# Editing a nanobody against the putative membrane protein YkoI

Target, YkoI from the Rhizobium/Agrobacterium group (possibly one domain): MNMVRPQVLDGVKSGRYRSLREVLANVNMPEGSRLIDVDLRHMTGGDFYLLTIKDVSGRFRTLKVDARTGKPP

Starting nanobody: QVQLQESGGGLVQPGGSLRLSCAASGLTGDIEALSWYRQAPGKERELVATTYVAFPSTQYADSVKGRFTISRDNAKNTVSLQMNSLKPEDTAVYYCNLLQDVGGKVEEYWGQGTQVTVSS

Computed backbone of the complex, before any changes:
């Protein structure tokens, strides 16, 4: 079951963070991979969406996107 | 201008079912998410269910899991909430909520609400 954290929704609603539609359009997902989770982390250097994907081999990987710009760092 | 119209509320006995619908019109961008919220007298408005369009995901409040189902009709810009096994605690005004993505910035819209009353 795919999960989107409540603070992601709040940040997008307030205009603090770019929409998930824009973020997903800016990310180069490996072919055949599937997005399974979106989290938001406050880190040194800013706020980031952490996108958890499952690749074709079943391995999990995390992609990092700047939540304020909507682009990979 | 974006407008949301809820329908399907009413009075039902405990254990009964209702189906709420929300029709969206006037969209100028893409839908980010559609949600149902509810507000009982004297309580804060609370999230009941969300369906994301940009990232296929549905979420439910713990109090309604297994009883309520959110669904979207792709052709009609309509979101529905099937409410089964209703309890008196589900009594509230139910609001449709839409997040529209306009150039990567999200705008929030609310419906006027529809009353659901679960009582003997």
């Amino acid at each position: 079951m795919n999960m989107v954290r409540p603070q992601v929704l709040d940040g997008v609603k307030s205009g603090r963070y770019r929409s998930l539609r824009e973020v997903l359009a800016n990310v180069n997902m490996p072919e055949g991979s599937r997005l399974i989770d979106v989290d938001l982390r406050h880190m040194t250097g800013g706020d980031f969406y952490l996108l958890t994907i499952k690749d074709v081999s079943g391995r999990f990987r995390t992609l990092k996107v700047d939540a304020r710009t909507g682009k990979p760092p | 201008q974006v407008q949301l119209q809820e329908s399907g509320g009413g009075l039902v006995q405990p254990g009964g079912s209702l189906r709420l619908s929300c029709a969206a019109s006037g969209l100028t961008g893409d839908i980010e998410a559609l949600s149902w919220y509810r507000q009982a007298p004297g309580k804060e408005r609370e999230l009941v269910a969300t369906t994301y369009v940009a990232f296929p995901s549905t979420q439910y409040a713990d109090s309604v899991k297994g009883r309520f189902t959110i669904s979207r009709d792709n052709a009609k810009n309509t979101v529905s909430l099937q409410m089964n096994s209703l309890k008196p605690e589900d009594t509230a005004v139910y609001y449709c909520n839409l997040l529209q993505d306009v150039g990567g910035k999200v705008e929030e819209y609310w419906g006027q609400g529809t009353q659901v009353t679960v009582s003997s």

The site spanned a target helix bearing Val8, Leu9, Val12 and Lys13, the stretch from Ser19 to Leu24, and a strand from Arg34 to Val38. Residues are numbered sequentially along each chain, not by an antibody scheme. All structures and effects came from comparing computer predictions of the interface, and none was measured.

1. The F55V/S57K variant was predicted to engage the target more strongly than the starting nanobody did. Val55 kept target Leu35 and Val38 but exchanged Val4 for Leu20, while Lys57 left target Asn2 to hydrogen-bond with the Val38 backbone. Binder Tyr52 also gained contacts with target Val8 and Leu9, suggesting that CDR2 had settled more snugly. Both edits were carried forward into the parent sequence, the best design so far.

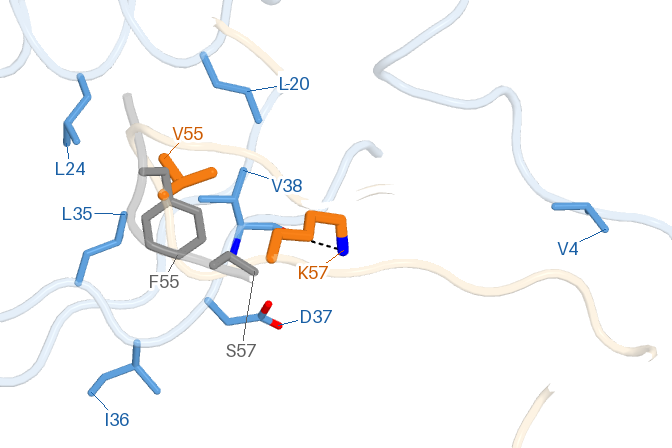
F55V/S57K near target Val4, Leu20 and Leu35 to Val38, with old side chains gray, new ones orange and target residues blue. These views use one predicted model apiece and draw its polar contacts as dashes; the text goes by what most predictions agree on, which may be fewer bonds.

2. With Y52T/D101S, the predicted interaction suffered badly. Tyr52 had lain against target Val8, Leu9 and Leu20, and Asp101 had met target Ser19 and Arg21. The variant could not be placed reliably, so the two effects could not be separated.

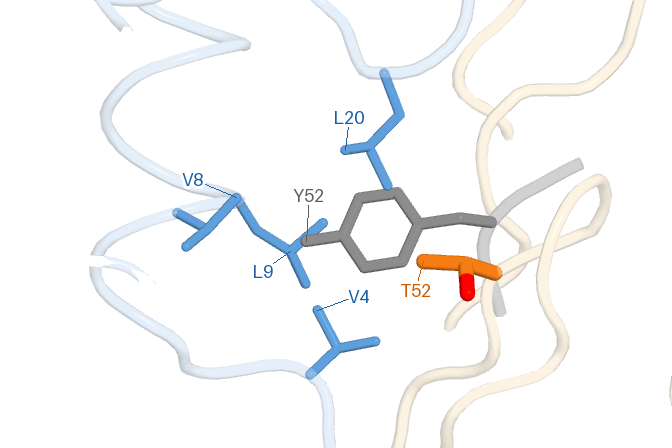
Y52T beside target Val4, Val8, Leu9 and Leu20.

3. In the A33S/Y52N/K57R variant, the binder's modelled hold was far weaker. Ala33 had only grazed target Leu9, and Lys57 had bonded to target Val38. No dependable arrangement emerged. Replacing the Tyr52 ring with a small polar amide was a plausible cause, though not an isolated one.

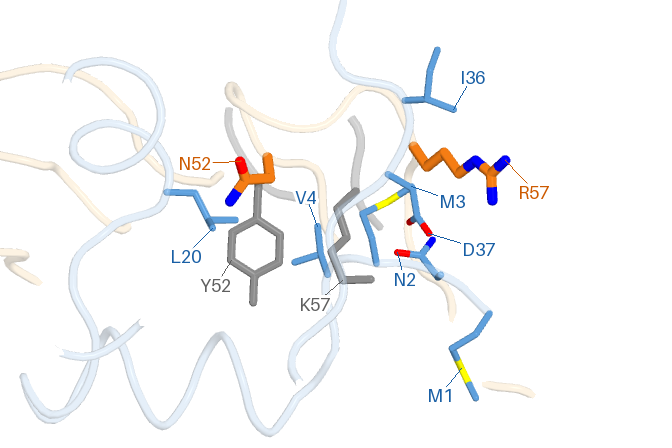
K57R and Y52N with target Met1 to Val4, Leu20, Ile36 and Asp37.

4. After E108D, the predicted affinity was about the same. The shorter acid kept the salt bridge to target Lys13, which also gained hydrogen bonds from binder Tyr37 and Asn97, while some packing on target Leu9 and Val12 was lost. Charge seemed to matter more than length, and the parent sequence kept Glu108.

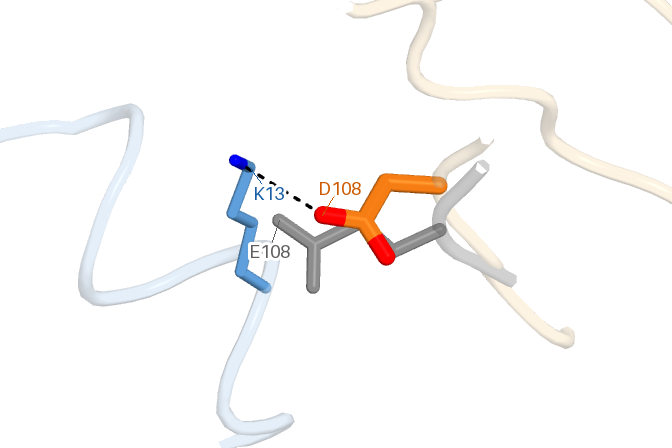
E108D beside target Lys13.

5. In the presence of S35F, computed binding appeared greatly diminished. Ser35 had just brushed target Leu9. The variant had no trustworthy placement, but a rigid phenyl ring was probably too large for that gap.

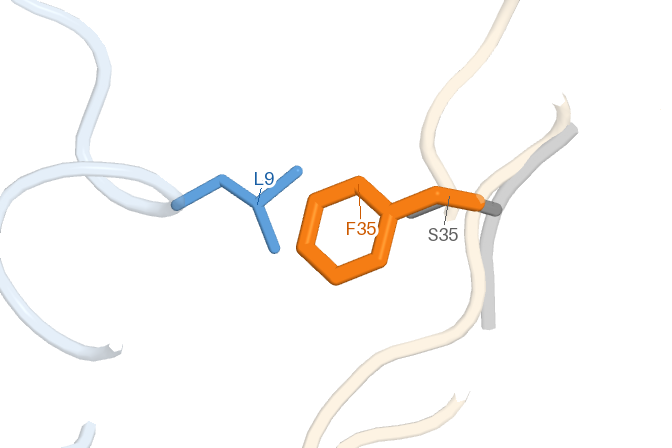
S35F beside target Leu9, laid onto the earlier design's pose.

6. The prediction for Y52T alone was, in short, much worse. The complex became uncertain even with binder Asp101 intact, so this edit sufficed for a loss like that in variant 2. Threonine presumably could not span target Val8, Leu9 and Leu20 as the ring had.

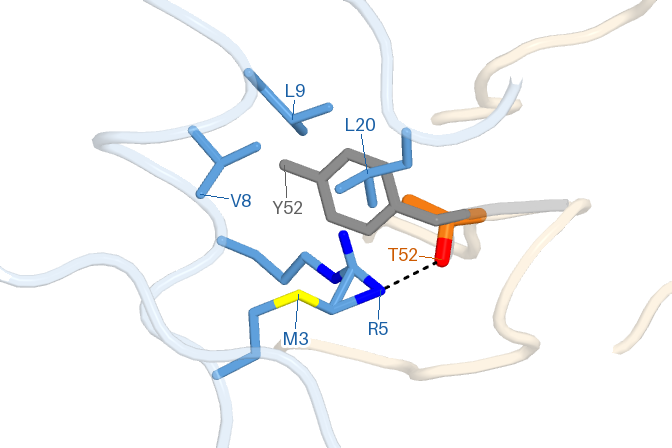
Y52T with target Met3, Arg5, Val8, Leu9 and Leu20.

7. The Y52F/A54L/P56I variant was predicted to engage the target far more strongly than the parent sequence did. Phe52 kept the ring's packing without the hydrogen bond to target Leu9, so the hydroxyl appeared dispensable. Leu54 reached target Leu24 as well as Arg21. Ile56 lay against target Arg34 and Ile36 and formed a backbone hydrogen bond with Leu35, while binder Lys57 moved from target Val38 to pair with the Ile36 backbone. Proline lacks an amide hydrogen, so its removal may have helped CDR2 pair with the strand, although no edit could be credited alone. All three entered the parent sequence.

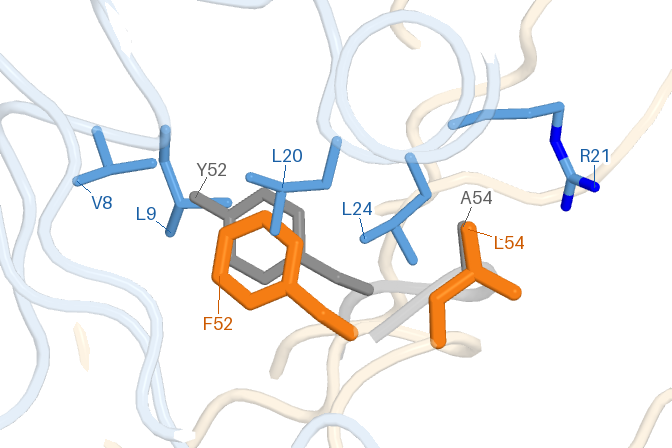
Y52F and A54L with target Val8, Leu9, Leu20, Arg21 and Leu24.

8. With S35I, the modelled interaction benefited. Isoleucine packed against target Leu9, which serine had scarcely reached, and binder Asn97 gained a hydrogen bond to target Lys13. A medium-sized aliphatic group apparently filled a space that phenylalanine had overfilled. Ile35 joined the parent sequence.

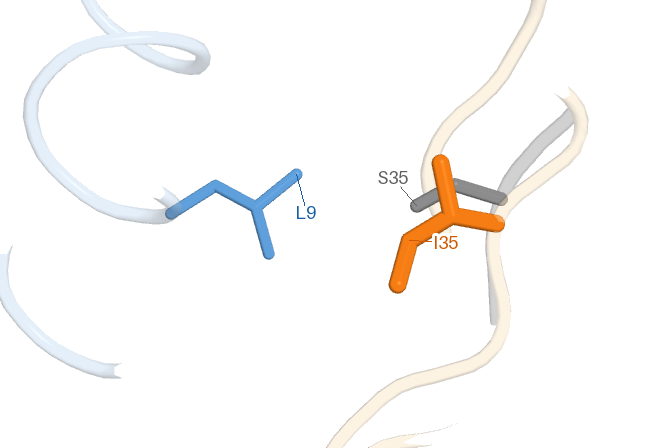
S35I beside target Leu9.

9. In the E32T/L54W variant, the predicted hold was much weaker. Glu32 had hydrogen-bonded to the backbone of target Leu20 and Arg21 at the start of a helix, where exposed amides suit a carboxylate. Threonine may have fallen short of them, or tryptophan may have crowded target Arg21 and Leu24. There was no reliable structure to decide between these.

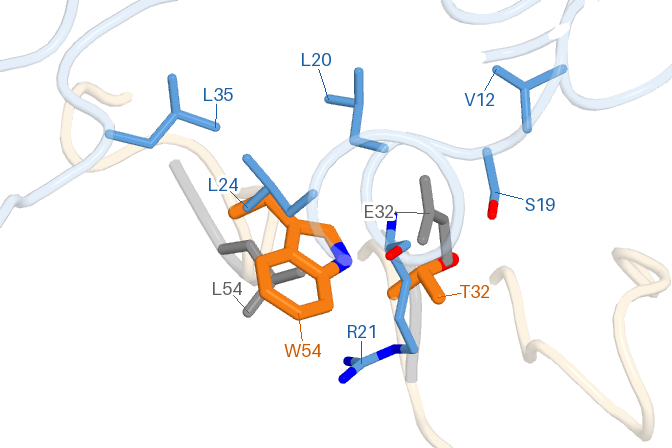
E32T/L54W near target Ser19 to Arg21 and Leu24, laid onto the earlier design's pose.

10. After I56Y/K57E, the expected affinity was essentially the same. Tyr56 reproduced the isoleucine's contacts, including the backbone bond. Glu57 lost the lysine's salt bridge to target Asp37 but gained a backbone hydrogen bond to target Arg5, and binder Asp30 formed a salt bridge with target Arg21. Gains may have offset losses, and neither edit was kept.

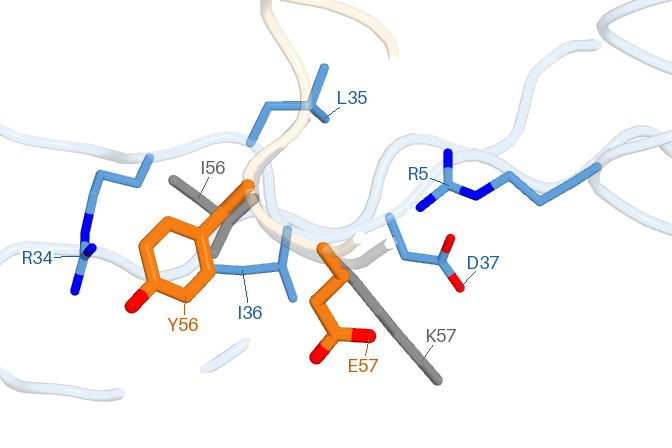
I56Y/K57E with target Arg5 and Arg34 to Asp37.

11. With D30S/F52G/D101P, modelled binding appeared sharply diminished. Both acids that had touched target Arg21 were gone, as was the ring covering target Val8, Leu9 and Leu20, and no convincing complex formed. Given variant 6, losing the ring could have been enough.

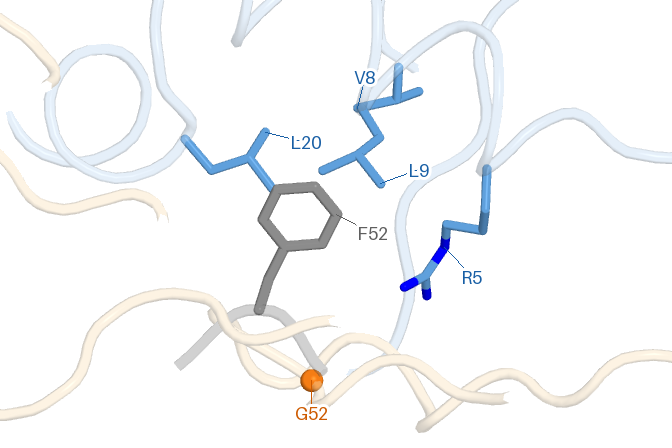
F52G with target Arg5, Val8, Leu9 and Leu20, laid onto the earlier design's pose.

12. In a word, the prediction for L34M/V106I was neutral. Neither residue at binder position 34 made lasting contact with the target. Ile106 kept target Val12 and added Ser19 to no evident advantage, so the parent sequence stood.

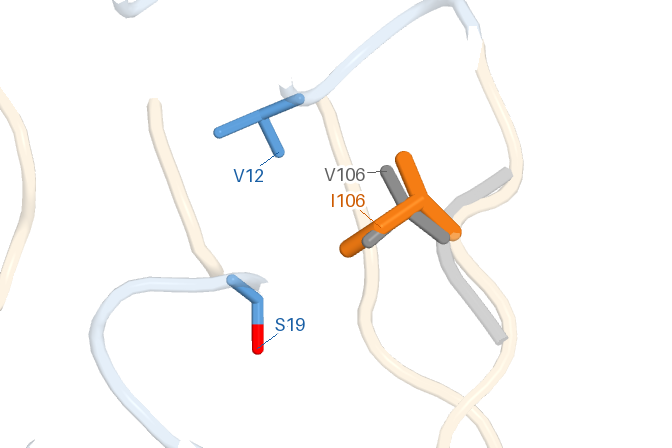
V106I beside target Val12 and Ser19.

13. The E32L/I35L variant was predicted to engage the target far less strongly than the parent sequence did. Leu32 could not accept the glutamate's hydrogen bonds from the target backbone, and Leu35 altered the shape facing target Leu9. The first seemed the likelier cause, but the edits came together and the binder's placement was uncertain.

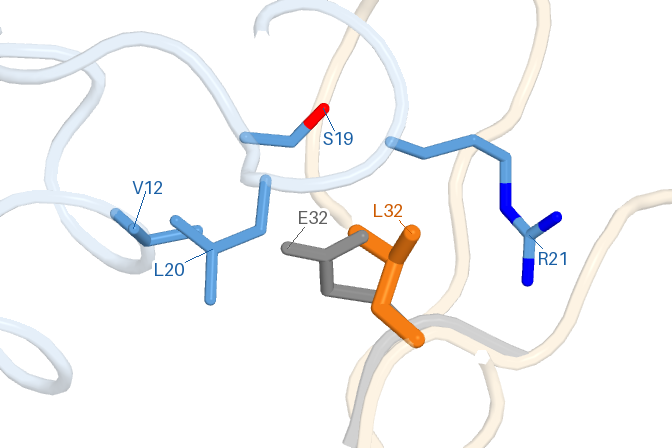
E32L with target Val12 and Ser19 to Arg21, laid onto the earlier design's pose.

14. With V106I alone, the computed interaction was largely unaffected. The extra carbon again added target Ser19 to the contact with Val12. Valine apparently supplied enough packing already, and it was retained.

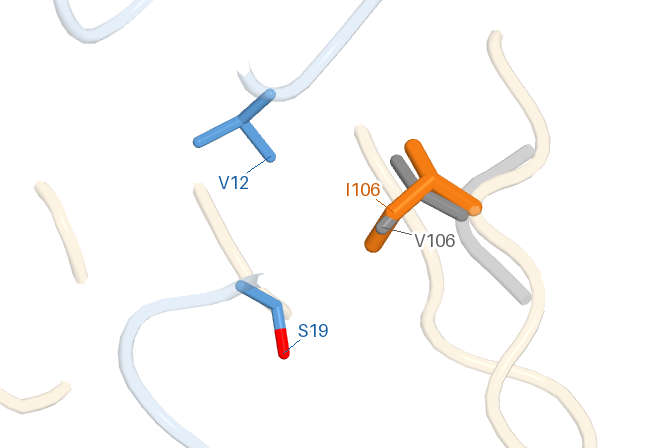
V106I with target Val12 and Ser19.

15. In the I31V variant, the modelled hold was practically unchanged. This residue bonded to target Arg21 through its backbone before and after, which probably explained why trimming the side chain mattered little. Ile31 stayed.

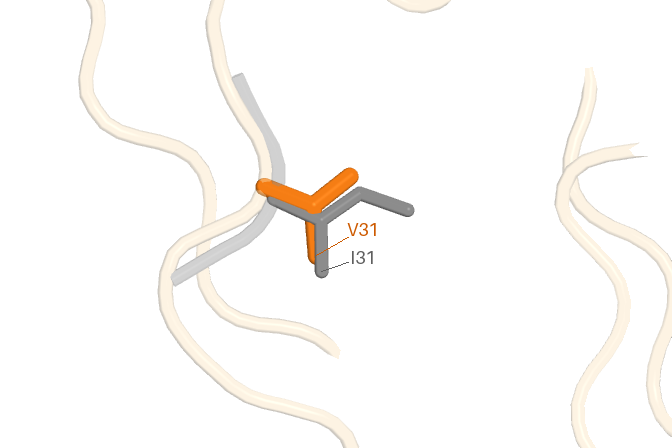
I31V, with no target residue close enough to draw.

16. After L34M alone, the predicted affinity was about the same. Methionine, like leucine, had no steady contact with the target, consistent with a side chain facing the nanobody's core. The edit was not kept.

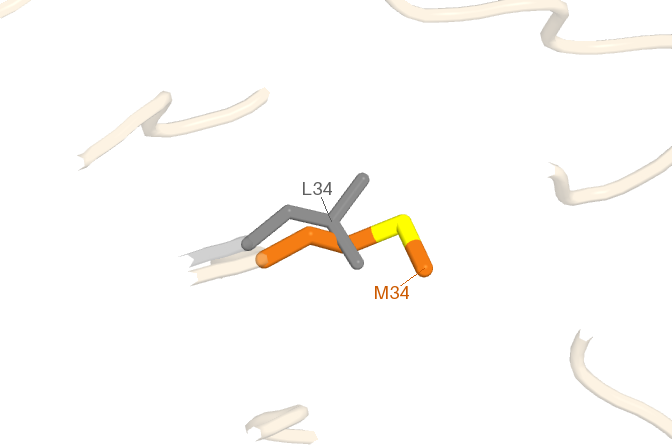
L34M, with no target residue near enough to show.

17. In the presence of D30E/T50V/K57N, computed binding appeared unaffected. Glu30 stayed against target Arg21, and Val50 packed against target Arg5 and Leu9, where threonine had only skimmed Leu9. Asn57 kept the backbone pairing with target Ile36 and replaced the salt bridge to Asp37 with a hydrogen bond. The added contacts brought no clear gain, and the parent sequence stood.

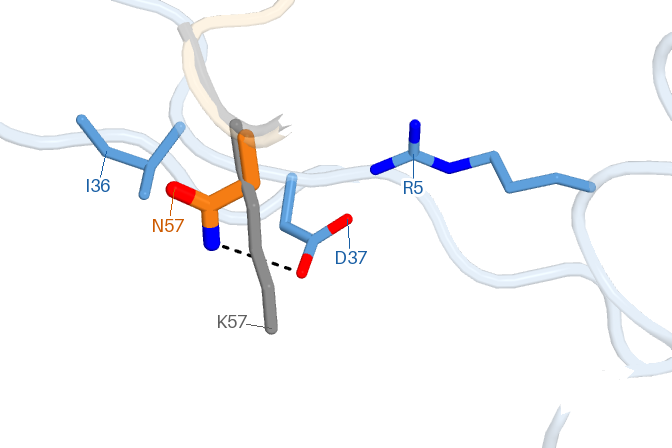
K57N with target Arg5, Ile36 and Asp37.

18. Put briefly, the prediction for E108L was far worse. Leucine could not replace the glutamate's salt bridge to target Lys13, and the binder no longer had a well-defined position. Since aspartate had been tolerated, the missing charge was the likely cause.

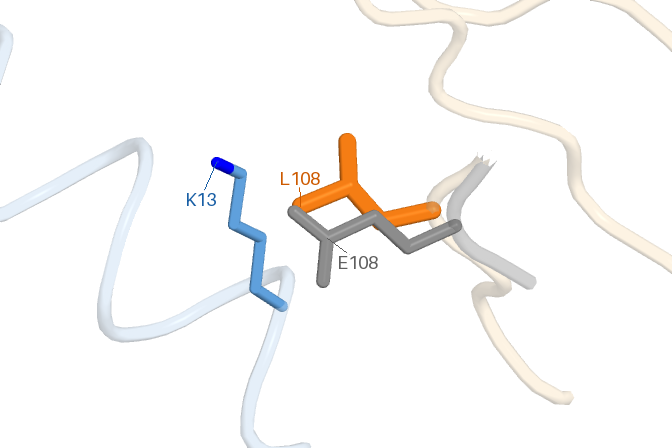
E108L beside target Lys13, laid onto the earlier design's pose.

19. The E32F/V106Y/E108Y variant was predicted to engage the target much less strongly than the parent sequence did. Aromatic rings replaced the acids facing the target's Leu20 and Arg21 backbone and its Lys13, along with the valine on target Val12. No credible complex resulted, and lost polar bonds could not be distinguished from added bulk.

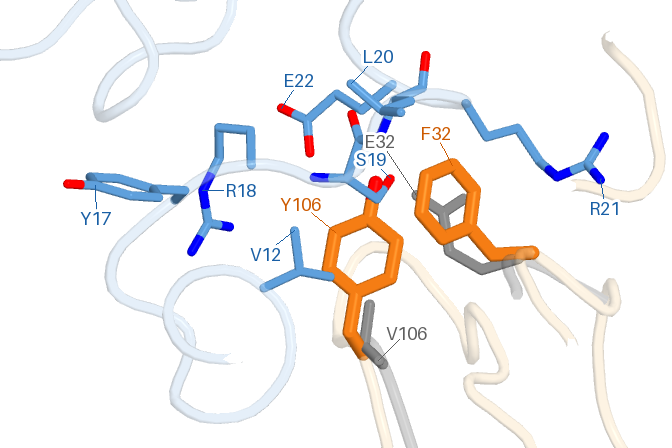
V106Y and E32F with target Val12 and Tyr17 to Glu22, laid onto the earlier design's pose.

The best design was variant 8, carrying S35I/Y52F/A54L/F55V/P56I/S57K. It was predicted to bind far better than the starting nanobody, with moderate confidence in its modelled interface.

Final sequence: QVQLQESGGGLVQPGGSLRLSCAASGLTGDIEALIWYRQAPGKERELVATTFVLVIKTQYADSVKGRFTISRDNAKNTVSLQMNSLKPEDTAVYYCNLLQDVGGKVEEYWGQGTQVTVSS

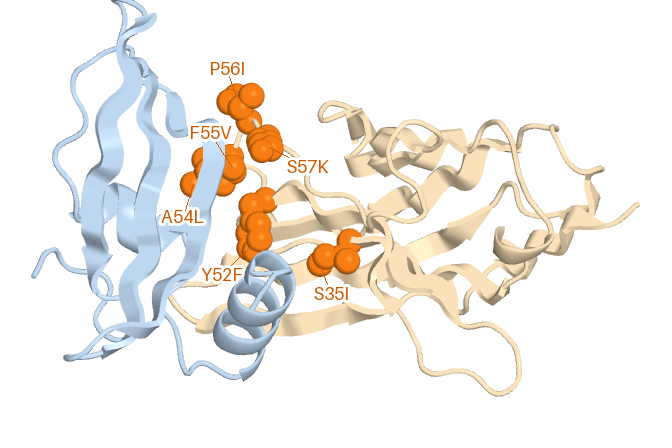
The final complex, with the target pale blue, the binder pale orange and side chains that differ from the start as orange spheres.

The predictions favored a hydrophobic center on the binder: an aromatic ring at 52 over target Val8, Leu9 and Leu20, and isoleucine at 35 against Leu9. They also favored a CDR2 with aliphatic residues at 54 and 55 and backbone pairing to the target strand at 56 and 57, although those features arrived in combined edits and the side chains at 56 and 57 could vary. Around this center, they favored an acid at 108 for target Lys13 and probably glutamate at 32 for the backbone of target Leu20 and Arg21, though 32 was never edited alone. Conservative edits at binder positions 31, 34 and 106 made little difference. The edits to avoid were a small residue at 52, a bulky ring at 35, and removal of the charge at 108 or, less certainly, at 32.